# Reading a minibinder's interface with YbeY

A phenylalanine on a helix of the endoribonuclease YbeY is the landmark of this target site, which also takes in a β-strand and a group of histidines. The structures and effects described here come from a prediction model and may not reflect real binding.

Target sequence: MPVTLLRRRRKGAAGGSTLVVRRAVLEALADASAEARSVAVLLTDDAEIRGLNAGFRGFDKPTDVLAFALDDAGESAEAAPTEGESAKGEGELGDIVISVERARSQAASRRVTLDSELELLAVHGALHLLGYDHDVPARAKRMRAKTRAIRARLRRGRT

Starting minibinder: MRRIMVVFRPEPSPDPGYVPLRVTRYIYDDDDDDVEAITYDVLVPVSEFEELFYSYILRLLRRR

Predicted complex (target, then binder):
């Protein structure tokens, strides 16, 4: 049920609000009616996220977000379920790893705050755990629309 | 500078000694519908997958 969040004690993992990240994941879960699911988030640096990527047979390359889709859909989730609907059960949905160091660079390059970038990355990670995808243009468009809606709700909740 | 996301998805396996792990790497912007996605499958021995997962993810996340 809750979002578990850990921040590494490393220079590249410093900065940004853990509450912003937690709220972003919680809002994505609420949007999908998946409040009974749990997500773990790790805020770390580029070196650690690259090591995780390589260790699990990904590429040892710069990465903003890693997601482990630990879907409890023992329901053979190989066929992509309808976005959002696969997530209504209970238990662990998955894990999200974010490079704060890269988020800082992205935020500077895009002229947004670090918190804004972390929020975006957290929403994207959560949406992938919820079965959204952006591998083709039509799916990317839907995921972007969902992301905008979630972030608009987060903005209203801050007032 | 485009964002990079990697998603790891374990899949059911007919061979109990291995975990099929689907890996997708996305290179994207949040304002562009053209996303570069590269997907491949790897077979990871169960003991190696569990060692990486338990020694790293489970310890960090304190799910006890």
């Amino acid at each position: 049920m809750p979002v578990t969040l850990l921040r590494r004690r490393r220079k590249g993992a410093a900065g940004g609000s853990t509450l912003v990240v937690r709220r972003a994941v919680l809002e994505a879960l609420a949007d999908a009616s998946a409040e009974a699911r749990s997500v773990a988030v790790l805020l770390t640096d580029d070196a650690e996220i690259r090591g995780l990527n390589a260790g699990f047979r990904g590429f040892d390359k710069p990465t903003d977000v890693l997601a482990f889709a630990l879907d409890d859909a023992g329901e053979s989730a190989e066929a992509a379920p309808t976005e959002g609907e696969s997530a209504k059960g209970e238990g662990e949905l998955g894990d999200i790893v974010i490079s704060v160091e890269r988020a800082r660079s992205q935020a500077a390059s895009r002229r947004v705050t670090l918190d804004s970038e972390l929020e975006l990355l957290a929403v994207h990670g959560a949406l992938h755990l919820l079965g959204y995808d952006h591998d083709v243009p039509a799916r990317a468009k839907r995921m972007r629309a969902k992301t905008r809606a979630i972030r608009a709700r987060l903005r209203r909740g801050r007032t | 500078m485009r964002r990079i996301m990697v998603v790891f998805r374990p899949e059911p396996s007919p061979d109990p000694g291995y975990v099929p792990l689907r890996v997708t790497r996305y290179i994207y912007d949040d304002d562009d519908d053209d996303v570069e996605a590269i997907t491949y499958d790897v077979l990871v021995p169960v003991s190696e997958f569990e060692e990486l997962f338990y020694s790293y993810i489970l310890r960090l996340l304190r799910r006890r």

The binder's first strand pairs with target residues Asp64 to Ala69. Its side chains reach toward the target's Phe56 on one side and His124 and His128 on the other. Each design makes one or more replacements in the template, the best binder so far, and is compared with it.

## Design 1: I4T

Say we engineer I4T into the binder. Gain, loss, or no real change in predicted binding?

Result: No real change, so the template stays. Binder Ile4, in the first strand, rests against target Thr63 and forms backbone hydrogen bonds with Asp64 and Val65. Threonine, also β-branched and suited to strands, preserves all of this.

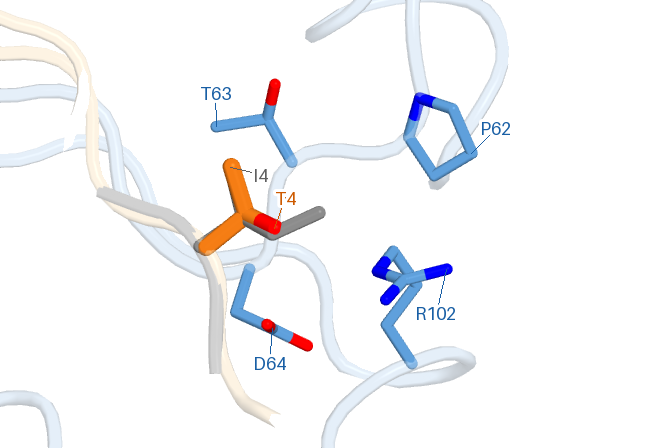
I4T near target Thr63 and Asp64, with the old side chain gray, the new one orange and target residues blue. Here and below, any dashes link polar atoms that lie close in one sampled model; the text goes by what most predictions agree on, which may be fewer bonds.

## Design 2: V35I

Does V35I damage binding to the target?

Result: It doesn't; predicted binding is stable. Valine and isoleucine at this binder loop position both touch target His134. The extra carbon finds no new partner, and the template keeps valine.

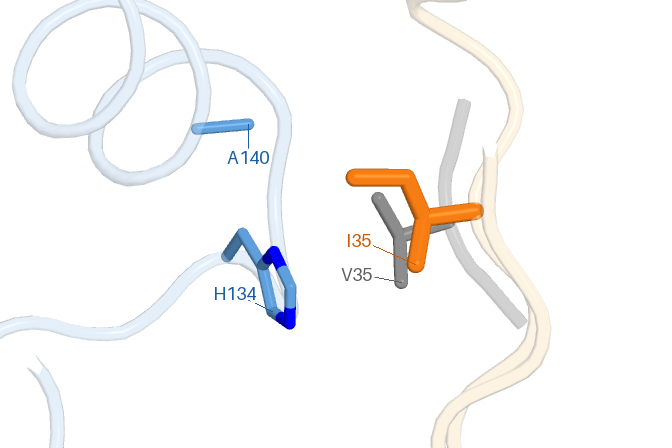
V35I beside target His134 and Ala140.

## Design 3: E11L and I57A

Is the variant with E11L and I57A predicted to bind more strongly?

Result: Yes, it appears to, and it becomes the template. Binder Glu11, in a loop, has no steady target contact, whereas leucine grazes target Ala73 and Gly74. In the binder's second helix, alanine gives up the faint contacts of Ile57 with target Phe68 and Asp95.

Removing a negative charge near an acidic target loop may help, as may a smaller side chain that lets the helix settle. Neither replacement can be credited alone.

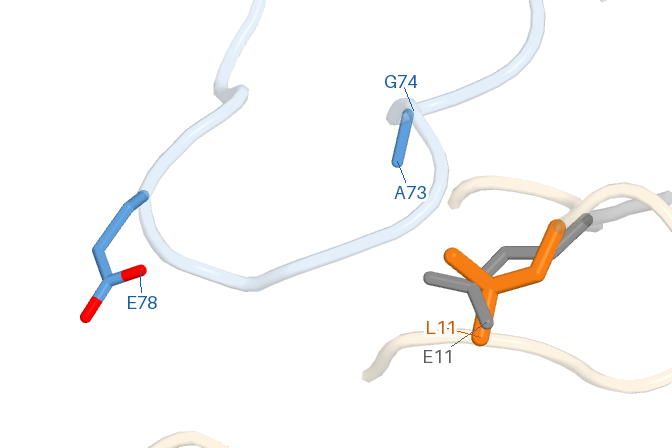
E11L beside target Ala73, Gly74 and Glu78.

## Design 4: F8M and R25V

Is the variant with F8M and R25V worse at binding than the template?

Result: No, they are predicted to be comparable, and neither replacement is kept. In the binder's first strand, Met8 retains the contacts of Phe8 with target Phe56 and Phe68 and adds Leu66. In its second strand, Val25 meets target Phe59 as arginine does. Flexible, nonpolar methionine seems able to stand in for the ring, at least in this pairing.

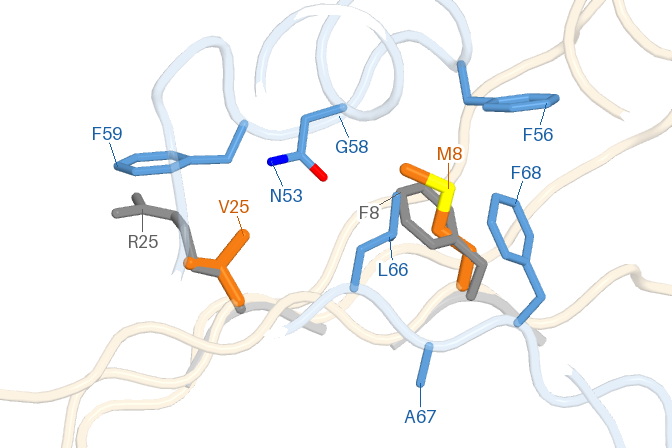
F8M and R25V with target Phe56, Phe59, Leu66 and Phe68.

## Design 5: A57T

How does A57T look for binding?

Result: Unremarkable, with predicted binding unchanged. Neither alanine nor threonine at this position in the binder's second helix holds a steady target contact, so the added hydroxyl has little to offer. Alanine stays.

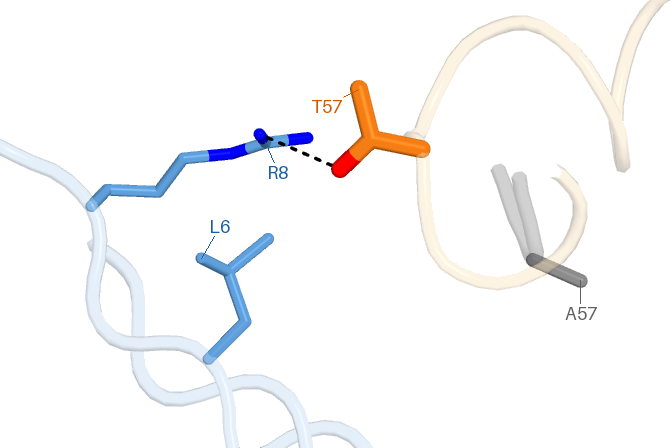
A57T with target Leu6 and Arg8, the old binder laid onto the new pose.

## Design 6: R59E

Say we introduce R59E. Is a gain expected, a loss, or no real change?

Result: No real change. Binder Arg59, in the second helix, has no steady partner in this template, and glutamate picks up a contact with target Leu6. The charge here seems to matter little at this stage, and arginine is retained.

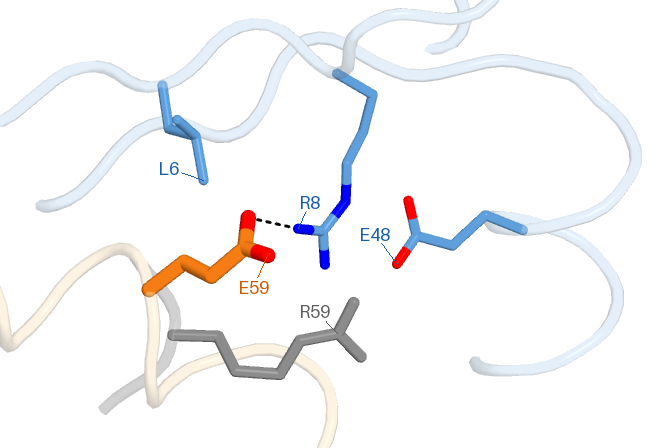
R59E with target Leu6, Arg8 and Glu48.

## Design 7: V7P

Does V7P harm binding to the target?

Result: It does; predicted binding suffers badly, and valine stays. Binder Val7 lies within the first strand, against target Ala67 and His128. With proline, the binder cannot be placed reliably, so there are no new contacts to read. Proline lacks an amide hydrogen and restricts the backbone, which probably disrupts the strand that pairs with the target.

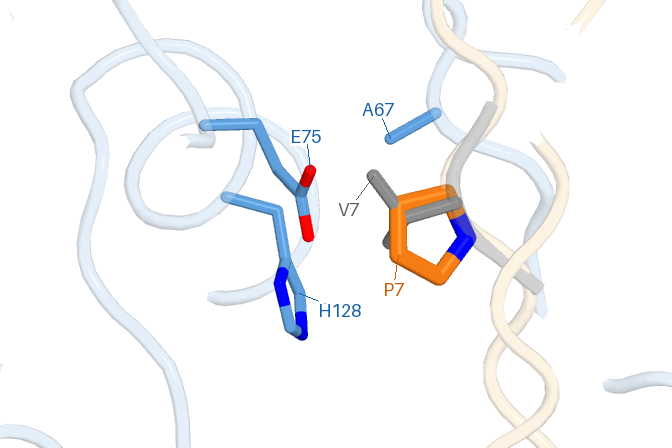
V7P with target Ala67, Glu75 and His128.

## Design 8: F49L

Is the F49L variant predicted to bind the target more strongly?

Result: Yes, it appears stronger, and F49L joins the template. Both side chains reach from the binder's first helix to target Phe56. With leucine, neighboring binder Glu48 gains a salt bridge to target Arg57, and binder Tyr40 meets target Phe59. The smaller side chain may let the binder fit more comfortably around the target's ring.

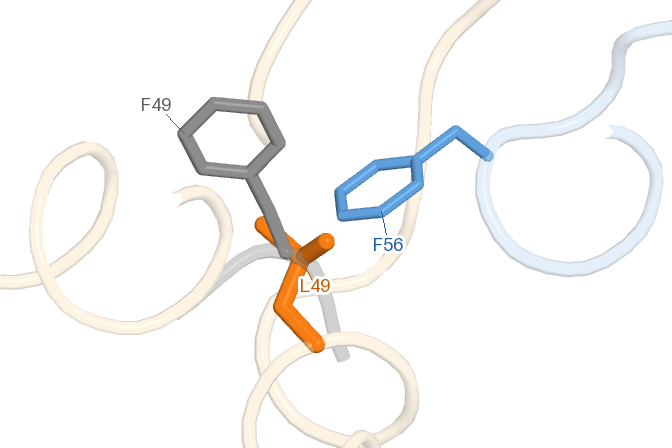
F49L beside target Phe56.

## Design 9: Y28M

Is the Y28M variant a worse binder than the template?

Result: No, they are comparable in the prediction. Binder Tyr28, in the second strand, touches target His124 and His134 and hydrogen bonds to the former. Methionine keeps only the His134 contact, while binder Asp32 gains a hydrogen bond to target His124, perhaps compensating. Tyrosine remains.

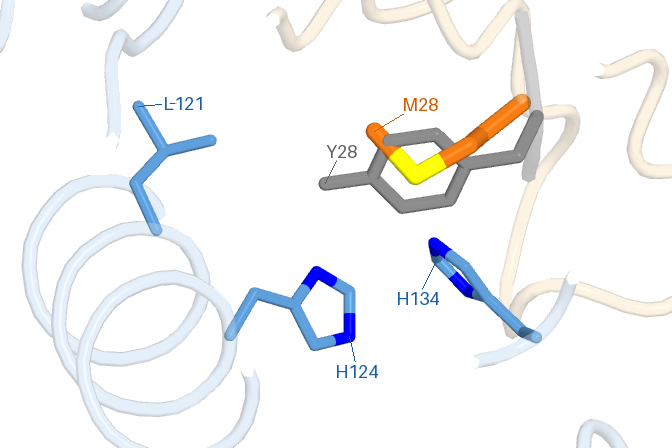
Y28M with target Leu121, His124 and His134.

## Design 10: A37I

How does A37I look for binding?

Result: Promising: predicted binding improves, and this is the new template. Binder Ala37, in the third strand, touches target Asp135, and so does isoleucine. Elsewhere, binder Phe8 gains target Leu66 and binder Phe53 gains target Leu52 and Phe68, while some other contacts lapse. Isoleucine offers more surface and favors strands, so it may improve the local fit or steady the sheet.

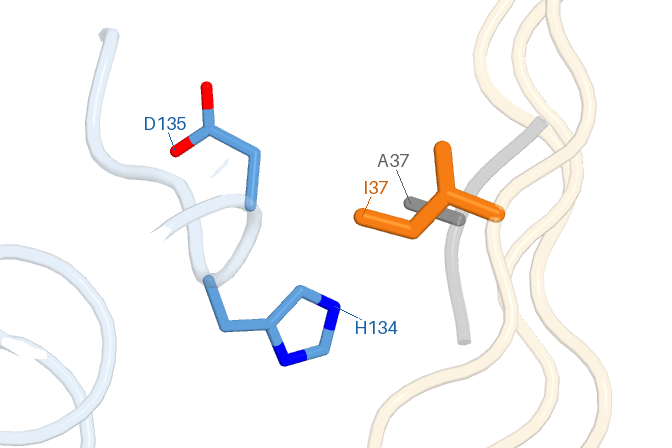
A37I beside target His134 and Asp135.

## Design 11: Y28E

Say we build in Y28E. Gain, loss, or no real change in predicted binding?

Result: Loss, so tyrosine stays. Glutamate touches and hydrogen bonds to target His134 but gives up the hold of binder Tyr28 on target His124. Methionine also loses that hold without penalty, which points to charge as the likelier problem. A carboxylate is costly to shield from water, and this one adjoins a run of binder aspartates.

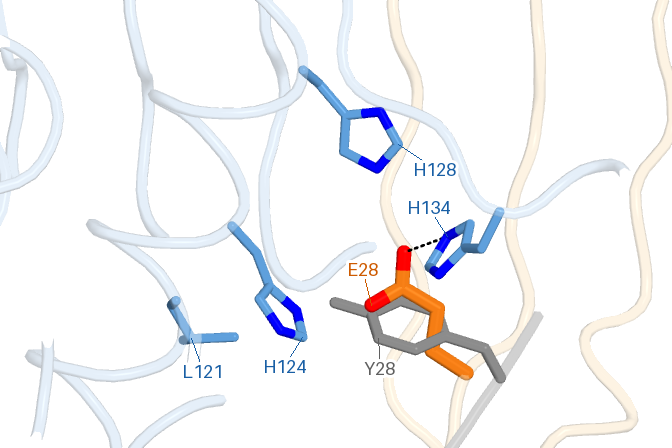
Y28E with target His124, His128 and His134.

## Design 12: F8I

Does F8I damage binding?

Result: It does; modelled binding suffers, and the replacement is dropped. Like binder Phe8, isoleucine touches target Phe56, Leu66 and Phe68 and keeps backbone bonds to Ala67 and Ala69, so its partners alone do not explain the loss. Next door, however, binder Val7 loses target Ala67. Since methionine is tolerated in design 4, branching close to the backbone may be the difficulty.

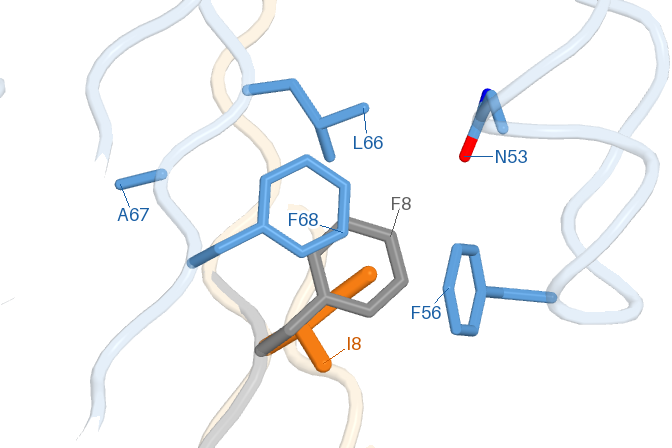
F8I among target Phe56, Leu66 and Phe68.

## Design 13: M5Y

Is the M5Y variant predicted to bind more strongly?

Result: No, it appears comparable. Binder Met5, in the first strand, lies against target Val65, His124, Gly125 and His128. Tyrosine trades Gly125 for Leu121 and adds a hydrogen bond to His124. There seems to be room for a ring but no net benefit, and methionine stays.

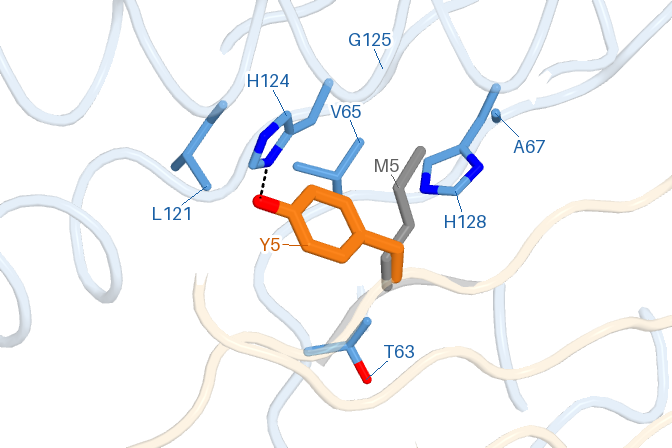
M5Y among target Val65, Leu121, His124 and His128.

## Design 14: R9M and L49F

Is the variant with R9M and L49F worse at binding than the template?

Result: Yes, it is predicted to be far worse, and both are discarded. Binder Arg9, in the first strand, touches target Ala69, Asp72 and Ala73 and hydrogen bonds to the backbone of His128. Methionine keeps only Ala69. Binder Phe49 still meets target Phe56, but the binder shifts, and its Pro10 loses target Ala69 and Asp71.

L49F undoes an earlier gain, while R9M removes a polar anchor. Both may contribute, in shares this design cannot separate.

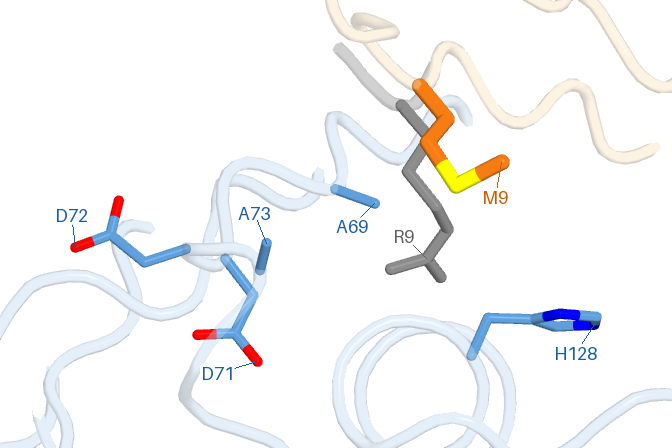
R9M with target Ala69, Asp72, Ala73 and His128.

## Design 15: V6A

How does V6A look for binding?

Result: Unremarkable, with computed binding about the same. Alanine loses the contact of binder Val6 with target Leu66 but retains the backbone bonds to target Val65 and Ala67. This first-strand position appears to work mainly through its backbone. The template is unchanged.

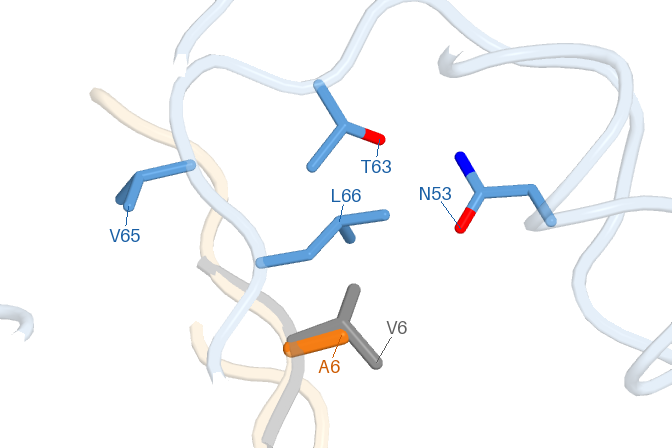
V6A with target Asn53, Val65 and Leu66.

## Design 16: L21I

Say we make the replacement L21I. Gain, loss, or no real change in predicted binding?

Result: A large loss, so leucine stays. Both isomers reach from the binder's second strand to target Phe56. Elsewhere, binder Val7, Pro10 and Phe53 lose target Ala67, Asp71 and Asp95, respectively. Moving the branch toward the backbone may disturb how the binder seats, though the contacts do not fully explain so large an effect.

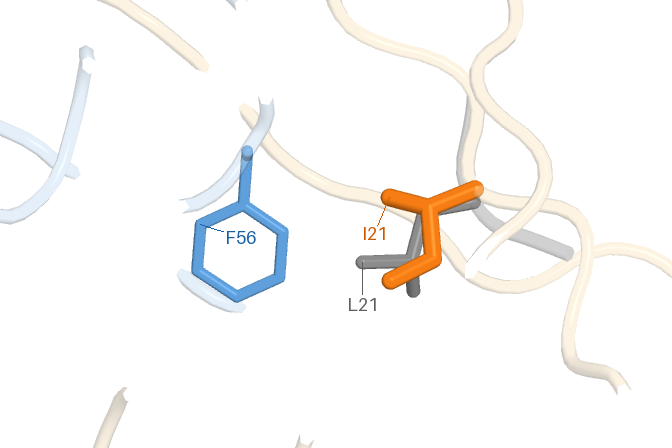
L21I beside target Phe56.

## Design 17: R3F

Does R3F weaken binding to the target?

Result: It doesn't; predicted binding is stable. Binder Arg3, opening the first strand, forms a salt bridge with target Glu117 but sits near the like charge of target Arg110. Phenylalanine sheds both interactions, keeps target Asp64 and Leu120, and adds Val65, Leu121 and His124. The exchange of charge for packing seems roughly even, and arginine stays.

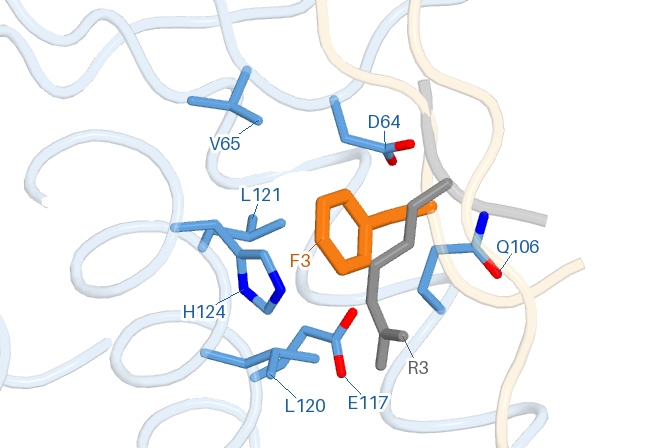
R3F with target Val65, Glu117, Leu120, Leu121 and His124.

## The resulting binder

The best binder is design 10, which carries E11L, A37I, F49L and I57A. It is predicted to bind far better than the starting sequence, and its interface is modelled with confidence.

Final sequence: MRRIMVVFRPLPSPDPGYVPLRVTRYIYDDDDDDVEIITYDVLVPVSELEELFYSYALRLLRRR

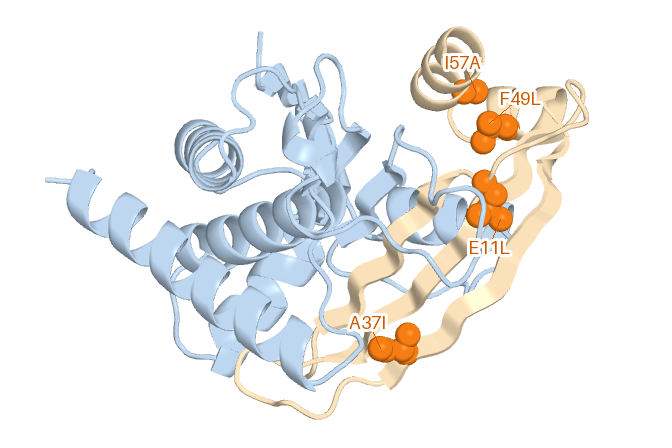
The final complex, with the target pale blue, the binder pale orange and side chains that differ from the start as orange spheres.

## What YbeY wants from a binder

The predictions favor an unbroken first strand, with binder positions 4, 6 and 8 pairing through their backbones with target Asp64 to Ala69. Side chains at binder positions 3 to 6 have some latitude, but proline at 7 is to be avoided.

Around target Phe56, they favor nonpolar side chains of particular shapes: leucine at binder positions 21 and 49, and phenylalanine, or perhaps methionine, at 8. Isoleucine at 8 or 21 fares worse despite touching the same target residues, as does phenylalanine at 49.

Near the target's histidines, they favor isoleucine over alanine at binder position 37, and tyrosine or methionine over glutamate at 28. Binder Arg9 is prudent to keep, as is the pair Leu11 and Ala57, although the evidence for each comes from combined replacements.